# Editing a nanobody against a Mobiluncus mulieris toxin

The target was the toxin component of a toxin-antitoxin system from Mobiluncus mulieris, or possibly one domain of it.

Target sequence: MSKIIPSAYKHGFTDADILCAWDNYVWQIVEVQEPPKVIRLGYDSKARALEVGGVFDSEDWLIIHAMKARKKYLQQVPMPVRGYLL

The starting binder was a 125-residue nanobody: QVQLQESGGGLVQPGGSLRLSCAASGFTSSIKSMGWFRQAPGKEREFVAASRKSDGSTNYADSVKGRFTISTDNAKNTVYLQMNSLNSGDTAVYYCAADLSRKPYVLFPDDYIYWGQGTQVTVSS

This is the structural model for those sequences.
């Protein structure tokens, strides 16, 4: 089960919003291979596009970051997939 | 921390069969799904098949349904791709990949964290 640490709440999103976007992401960006660190782009329960960052600690994901998705990440989504984020 | 090794590629005539294997080693308890992708020259890497570890559910690309079968041996941390009725459109490098997410359908390369080196499959008359 993914754990959300305090830094992920900085921008005011709830557990439910963060986990919705995290578990049902549209696109994943691998930022660091080892240990795995990713940014997931997905919609929260209120249909807001979020970027959610996590680090894998060999047993589960630690969610360390959550905010409205920024352009720098949305631009990395391939055109065929990008429609799912609009 | 997870290494994937493919084997079983080769040259085969149209209508023939091959079985690919992918052995996972290292920190394998974290793997949620294993899948196969392929890349033909000049094309993007495309999804072929995946198997979810938790319930054994499978998913296939439309172009391979009914011809390819993915299966697993969890005791060996190994996934297999049985490829039947091969045609020239199946010629590609086949890659094994491992997923660490709980997403039910992991259809894109970027869904997968770990990748094998690839094994060549060539279908020619």
């Amino acid at each position: 089960m993914s754990k959300i640490i305090p830094s992920a709440y900085k921008h005011g999103f709830t557990d439910a919003d963060i986990l919705c976007a995290w578990d049902n992401y549209v696109w994943q960006i691998v930022e660091v291979q080892e240990p795995p660190k990713v940014i997931r782009l997905g919609y929260d329960s209120k249909a807001r596009a979020l970027e959610v960052g996590g680090v894998f600690d060999s047993e589960d994901w630690l969610i360390i970051h959550a905010m409205k998705a920024r352009k720098k990440y949305l631009q990395q989504v391939p055109m065929p997939v990008r429609g799912y984020l609009l | 921390q997870v290494q994937l090794q493919e084997s079983g590629g080769g040259l085969v005539q149209p209508g023939g069969s091959l079985r690919l294997s992918c052995a996972a080693s290292g920190f394998t308890s974290s793997i949620k799904s294993m899948g196969w992708f392929r890349q033909a020259p000049g094309k993007e890497r495309e999804f072929v098949a995946a198997s979810r570890k938790s319930d054994g559910s499978t998913n296939y690309a439309d172009s391979v349904k009914g011809r390819f079968t993915i299966s697993t041996d969890n005791a060996k941390n190994t996934v297999y791709l049985q490829m039947n009725s091969l045609n020239s459109g199946d010629t590609a490098v086949y890659y094994c990949a491992a997923d660490l997410s709980r997403k039910p359908y992991v259809l894109f390369p970027d869904d997968y964290i770990y990748w094998g080196q690839g094994t060549q499959v060539t279908v020619s008359s």

The target's site comprised strand residues Val26, Trp27, Gln28, Val30, Val38, Arg40, Phe56 and Trp61, loop residues Tyr25, Gln33, Glu34, Pro36, Ser58 and Glu59, and the helical Val81. The nanobody, numbered sequentially here, met it mainly through its third binding loop, CDR3, with help from CDR1.

All structures and binding effects, however plausible, were computed rather than measured. Each trial edited the current lead, initially the starting binder, and was compared with it.

## Trial 1: Lys103Phe/Phe108Ile

Lys103Phe/Phe108Ile left the binder's predicted hold on the target far looser. In CDR3, Lys103 had rested against the target's Tyr25, and Phe108 against its Trp27 and Val81. With a charge removed at one position and an aromatic ring at the other, the binder had no reliable placement. Either edit could have been responsible.

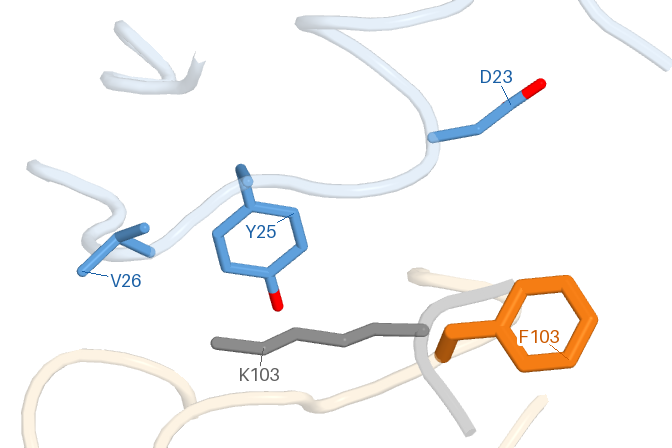
Lys103Phe near Asp23, Tyr25 and Val26, with the old side chain gray, the new one orange and the target's residues blue. Each close-up shows one of several predicted models, with close polar atoms joined by dashes; the text follows the consensus of the predictions, so the two can differ.

## Trial 2: Asp110Gly

The Asp110Gly variant was predicted to perform better against the target, and became the current lead. Asp110, in CDR3, had lain against the target's Trp27 and made a backbone hydrogen bond to its Gln28. Glycine kept only the bond, and the binder's Arg102 lost its salt bridge to the target's Asp23. Lost contacts do not explain a gain, but removing a carboxylate from beside an aromatic ring, or freeing the backbone, may have helped.

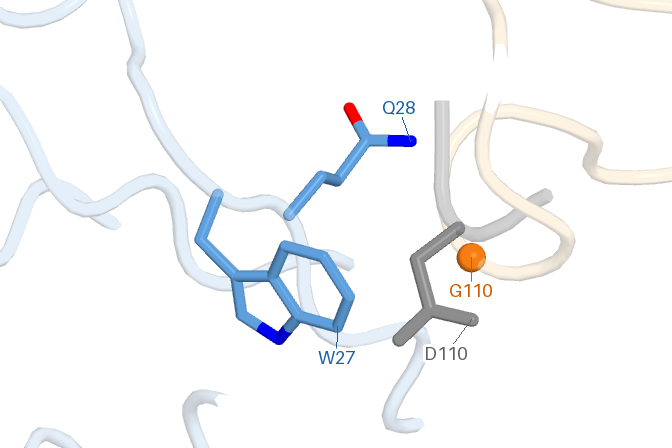
Asp110Gly beside the target's Trp27 and Gln28.

## Trial 3: Lys103Gln/Tyr105Ile

The predicted effect of Lys103Gln/Tyr105Ile was much weaker binding. Lys103 had leaned on the target's Tyr25, whereas Tyr105, also in CDR3, had no lasting contact with the target. The variant could not be positioned with confidence, and this trial alone could not separate the edits.

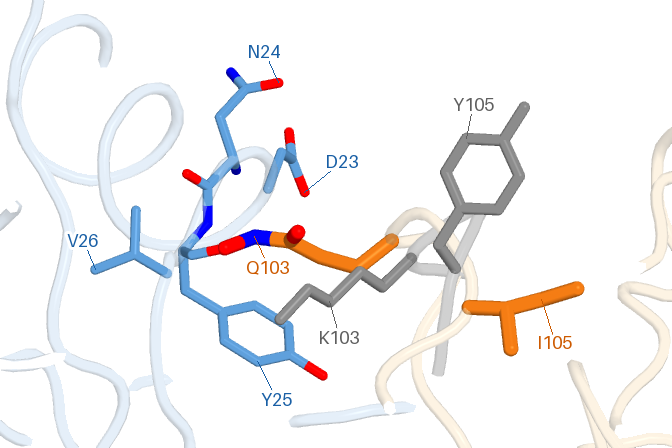
Lys103Gln/Tyr105Ile with the target's Asp23, Asn24, Tyr25 and Val26.

## Trial 4: Lys103Gln

Lys103Gln alone rendered the binder far less potent in the prediction, again with no dependable placement. This edit was therefore sufficient for a loss like the previous one. Glutamine is polar but shorter and neutral, which suggested that lysine's reach or positive charge mattered beside the target's Tyr25.

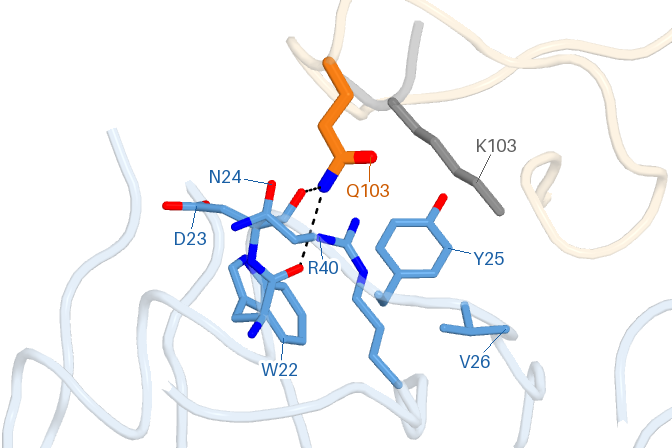
Lys103Gln among target residues including Asp23, Tyr25 and Arg40.

## Trial 5: Ser101Ala

What Ser101Ala did to predicted binding was reduce it sharply. Ser101, in CDR3, had sat against the target's Tyr25, and the alanine variant found no convincing position. Since alanine lacks only the hydroxyl, that small polar group probably supported either the contact or the loop's shape.

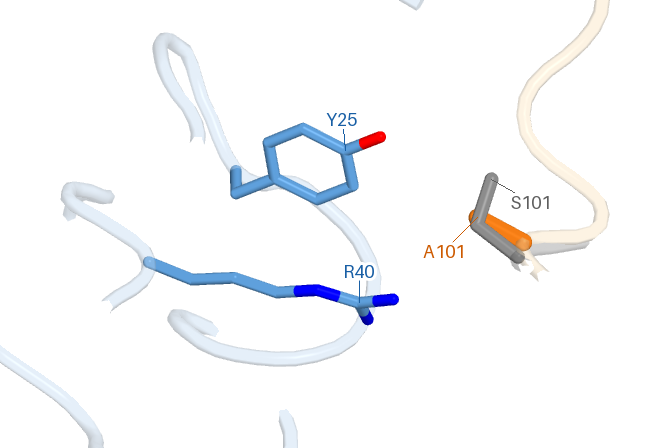
Ser101Ala near the target's Tyr25 and Arg40.

## Trial 6: Tyr105Ile

Tyr105Ile left the modelled hold about as it was, and was not carried forward. Neither side chain touched the target consistently, which may explain the tolerance. Elsewhere, the binder's Arg102 regained its salt bridge to the target's Asp23, while the binder's Tyr114 lost a hydrogen bond to the target's Glu34.

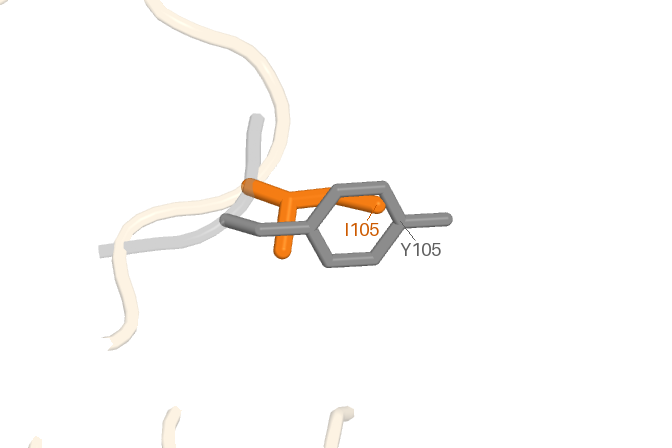
Tyr105Ile, with no target residue close enough to be drawn.

## Trial 7: Asp111Glu

The Asp111Glu variant performed far worse than the current lead in the prediction. Asp111, in CDR3, had hydrogen-bonded to the target's Tyr25 and, through the backbone, to its Gln28. Glutamate kept the charge but added a methylene, and no trustworthy binding arrangement emerged. The carboxylate's exact position appeared to matter.

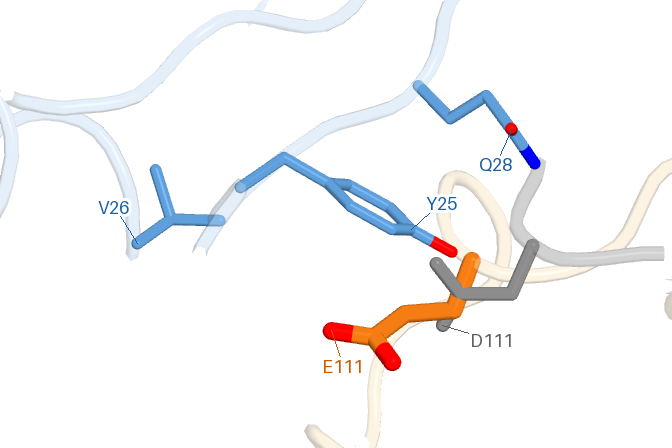
Asp111Glu with the target's Tyr25, Val26 and Gln28.

## Trial 8: Asp111Tyr/Ile113Val

The expected effect of Asp111Tyr/Ile113Val was much weaker binding. A bulky ring replaced the carboxylate that had bonded to the target's Tyr25. Further along CDR3, valine shortened Ile113, which had touched the target's Pro36 and made a backbone hydrogen bond to its Gln33. The resulting complex was too uncertain to interpret, and neither edit could be singled out.

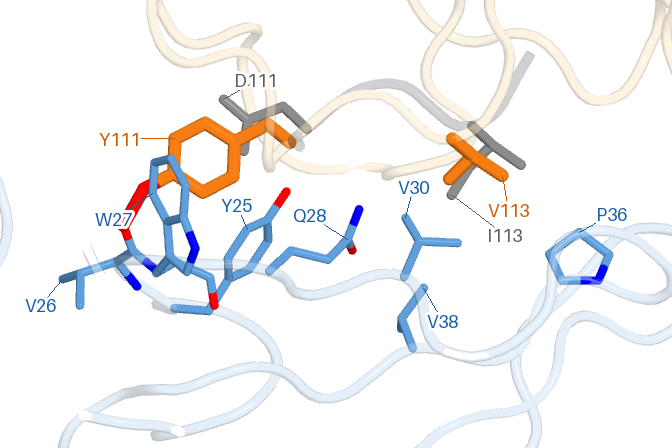
Asp111Tyr/Ile113Val with target residues including Tyr25, Gln28, Val30 and Pro36.

## Trial 9: Lys103Tyr

Lys103Tyr made the binder far less potent in the model and left its placement unresolved. A ring could in principle stack on the target's Tyr25, yet tyrosine did not stand in for lysine. Phenylalanine, glutamine and tyrosine all lack lysine's long, positively charged chain, which may suit both that ring and the target's nearby acidic Asp23.

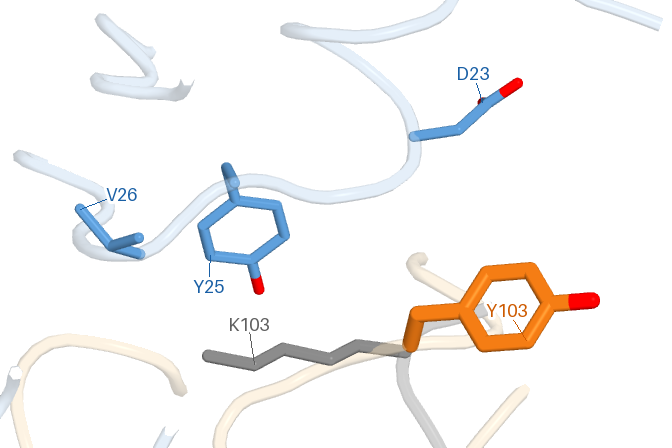
Lys103Tyr near the target's Asp23, Tyr25 and Val26.

## Trial 10: Ser101Asn

Ser101Asn greatly reduced predicted binding, and no credible placement replaced the one that had set serine against the target's Tyr25. Asparagine can form hydrogen bonds but is bulkier. Taken with the alanine result, this suggested that the position needed both small size and a hydroxyl.

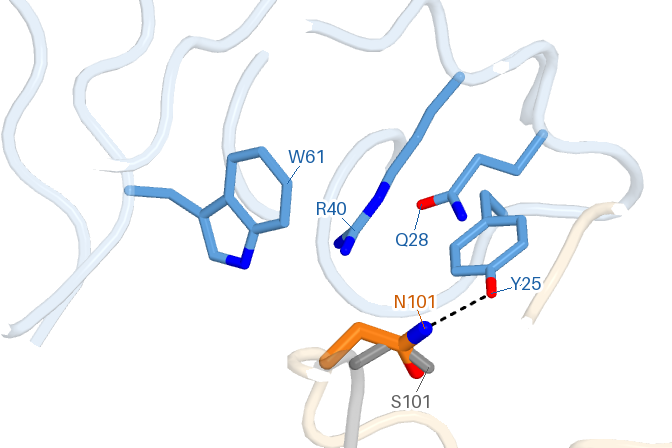
Ser101Asn with the target's Tyr25, Gln28, Arg40 and Trp61.

## Trial 11: Leu100Ile

Leu100Ile left the computed hold far looser. Leu100, in CDR3, had nestled against the target's Phe56 and Trp61, with a backbone hydrogen bond to the latter. Isoleucine is just as large and hydrophobic but branches nearer the backbone, and the variant could not be placed reliably. This aromatic patch seemed to select for shape.

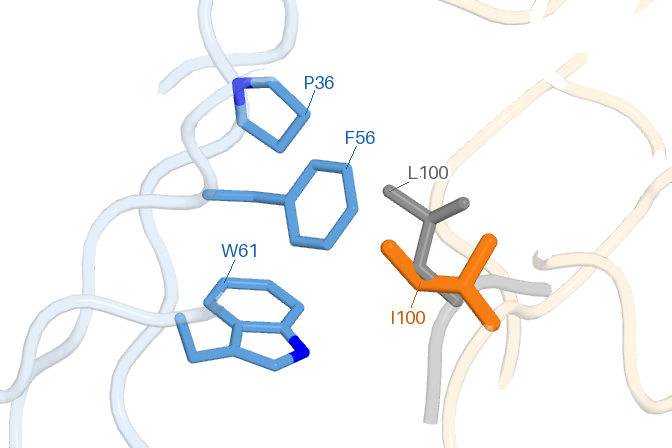
Leu100Ile beside the target's Pro36, Phe56 and Trp61.

## Trial 12: Asp111Thr

The Asp111Thr variant was predicted to perform worse than the current lead. Threonine kept the backbone bond to the target's Gln28 and touched its Tyr25, Trp27 and Gln28, but lost the hydrogen bond to Tyr25.

The surrounding binder contacts shifted too. Asp99 gained a hydrogen bond to the target's Gln28, and Tyr105 reached its Tyr25 and Val26. Meanwhile, Lys103 left the target's Tyr25, Gly110 lost its backbone bond to Gln28, and Ile113 left Pro36. The new contacts apparently did not repay the losses.

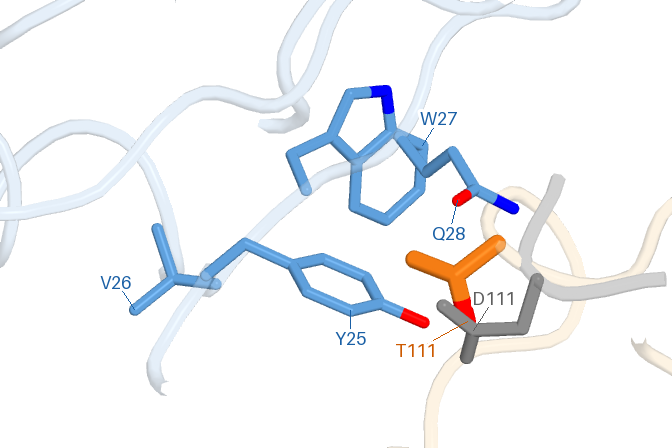
Asp111Thr with the target's Tyr25, Val26, Trp27 and Gln28.

## Trial 13: Asp111Pro

The predicted effect of Asp111Pro was weaker binding. Proline lay against the target's Trp27 and kept the backbone bond to its Gln28, but its side chain could not hydrogen-bond to Tyr25. The binder's Asp99 gained a hydrogen bond to the target's Gln28, and its Tyr114 touched the target's Gln33 while losing the bond to Glu34. The binder's Leu100 and Gly110 lost their backbone bonds to the target's Trp61 and Gln28, respectively.

Every replacement tried at 111 had removed or displaced the short carboxylate, a plausible common cause.

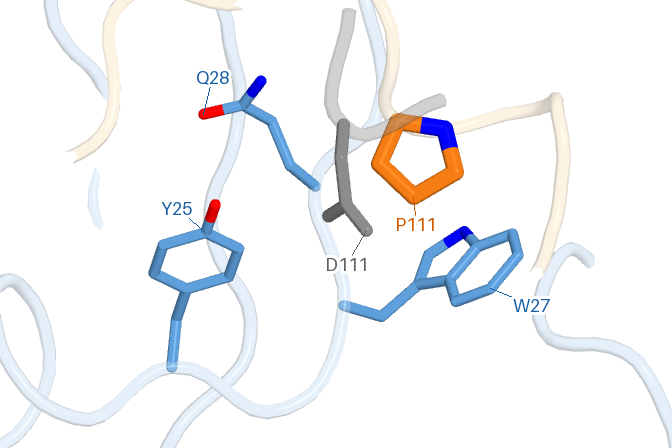
Asp111Pro with the target's Tyr25, Trp27 and Gln28.

## Trial 14: Ile113Thr

Ile113Thr rendered the binder far less potent in the prediction, with no well-defined complex. Ile113 had covered the target's Pro36 beside its backbone bond to Gln33. Threonine is similarly branched but smaller and polar, so it probably suited that nonpolar surface poorly.

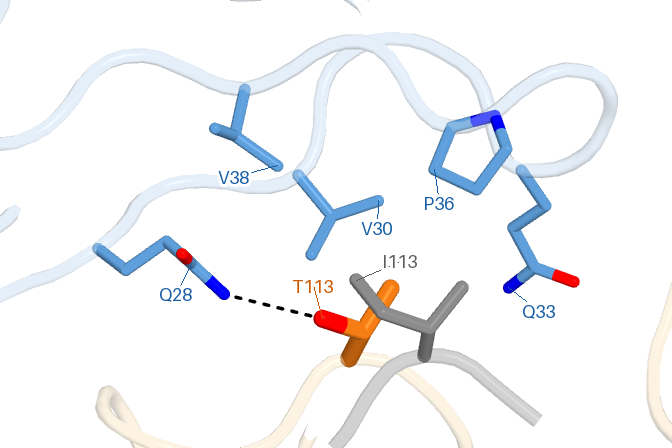
Ile113Thr with the target's Gln28, Val30, Gln33, Pro36 and Val38.

## Trial 15: Leu100Gln/Tyr114His

Leu100Gln/Tyr114His cut predicted binding sharply, leaving the binder's position uncertain. Glutamine put a polar amide where leucine had met the target's Phe56 and Trp61. Histidine shortened Tyr114, late in CDR3, which had touched and hydrogen-bonded to the target's Glu34. Both edits were plausible causes, and neither was tested alone.

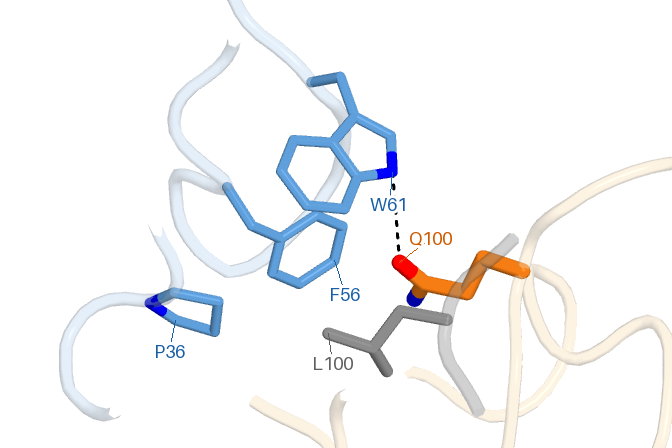
Leu100Gln near the target's Pro36, Phe56 and Trp61.

## Trial 16: Arg102Thr/Tyr112Phe

Arg102Thr/Tyr112Phe left the predicted hold looser, and the variant had no reliable placement. In the current lead, these CDR3 residues had only grazed the target, Arg102 at Asp23 and Tyr112 at Val30. The edits removed a positive charge and a hydroxyl, but such faint contacts neither explained the loss nor showed which edit caused it.

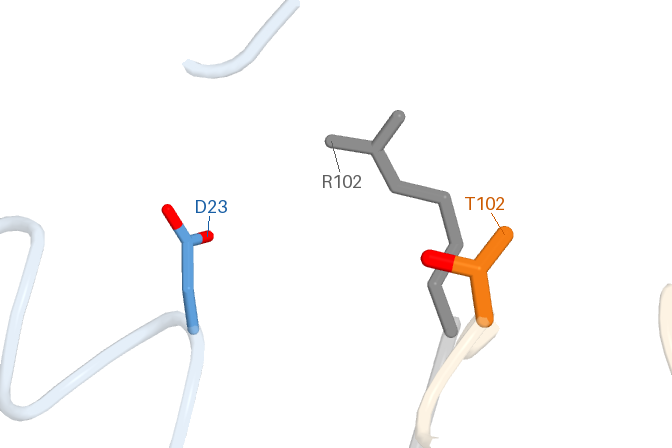
Arg102Thr near the target's Asp23.

## Trial 17: Tyr114Leu

The Tyr114Leu variant performed far worse in the model and could not be positioned dependably. Leucine offered neither the ring nor the hydroxyl with which tyrosine had met the target's Glu34. Yet the hydrogen bond had vanished in the Tyr105Ile variant without an overall penalty, so tyrosine's shape, perhaps supporting the loop, may have mattered more.

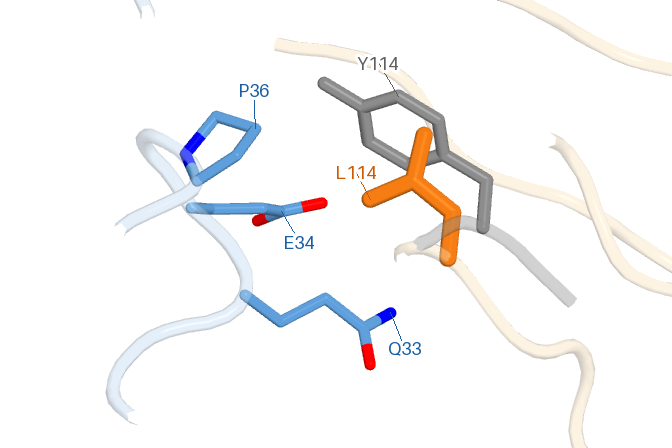
Tyr114Leu with the target's Gln33, Glu34 and Pro36.

## Trial 18: Ser30Leu

The expected effect of Ser30Leu was much weaker binding. The binder's Ser30, in CDR1, had sat against the target's Phe56. Although leucine generally pairs well with an aromatic ring, this variant gave no convincing complex, possibly because there was too little room for it.

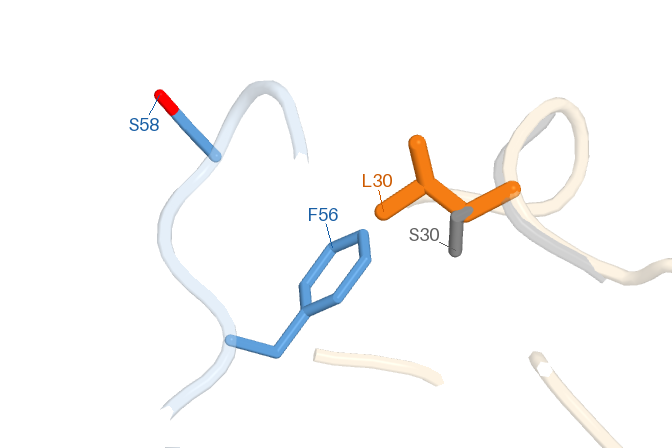
Ser30Leu beside the target's Phe56 and Ser58.

## Trial 19: Asp99Ser/Leu107Ile

Asp99Ser/Leu107Ile rendered the binder far more potent in the prediction, and the variant became the current lead. Neither CDR3 position touched the target steadily, before or after. The binder's Leu100 even lost its backbone bond to the target's Trp61, and its Tyr114 lost the bond to the target's Glu34, so these contacts did not explain the gain. Removing a charge at 99 or moving a branch at 107 may have favored the loop's bound shape, but neither edit could be credited alone.

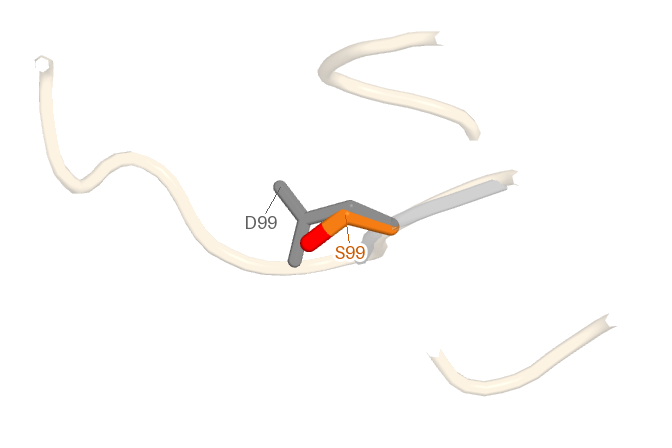
Asp99Ser, with no target residue close enough to be drawn.

## The overall best design

The best design carried Asp99Ser/Leu107Ile/Asp110Gly. It was predicted to bind far better than the starting nanobody, with moderate confidence in the modelled interface.

Final sequence: QVQLQESGGGLVQPGGSLRLSCAASGFTSSIKSMGWFRQAPGKEREFVAASRKSDGSTNYADSVKGRFTISTDNAKNTVYLQMNSLNSGDTAVYYCAASLSRKPYVIFPGDYIYWGQGTQVTVSS

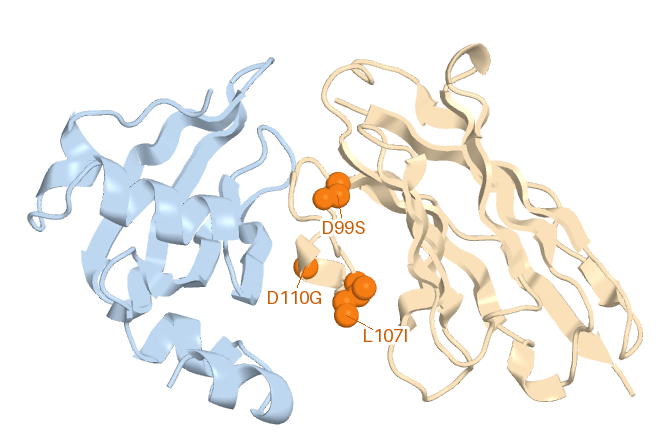
The final complex, with the target pale blue, the binder pale orange and the side chains that differ from the start as orange spheres.

## What this target wants from a binder

The predictions favored a closely fitted CDR3 around the target's Tyr25. On the binder, this meant a small hydroxyl at Ser101 and a short carboxylate at Asp111, both hydrogen-bonded to that tyrosine in the final model, with the long, positive Lys103 alongside.

The nonpolar surfaces favored particular shapes. The binder's Leu100 fitted against the target's Pro36, Phe56 and Trp61, and its Ile113 covered the target's Val30 and Pro36 while making a backbone bond to Gln33. The binder's Phe108 met the target's Trp27 and Val81, although it was never edited alone. In CDR1, the small Ser30 suited the target's Phe56, and the untested Phe27 touched the target's Ser58.

The predictions also favored glycine over aspartate at binder position 110, keeping the backbone bond to the target's Gln28, and Ser99 with Ile107 as a pair. Tyr114 appeared worth retaining even without its hydrogen bond, whereas position 105 tolerated isoleucine.

On the binder, the predictions argued against bulk at 30, polarity at 113, loss of the charge at 103, and even conservative swaps at 100, 101 and 111. The modelled gains came from keeping those side chains and adjusting the loop around them.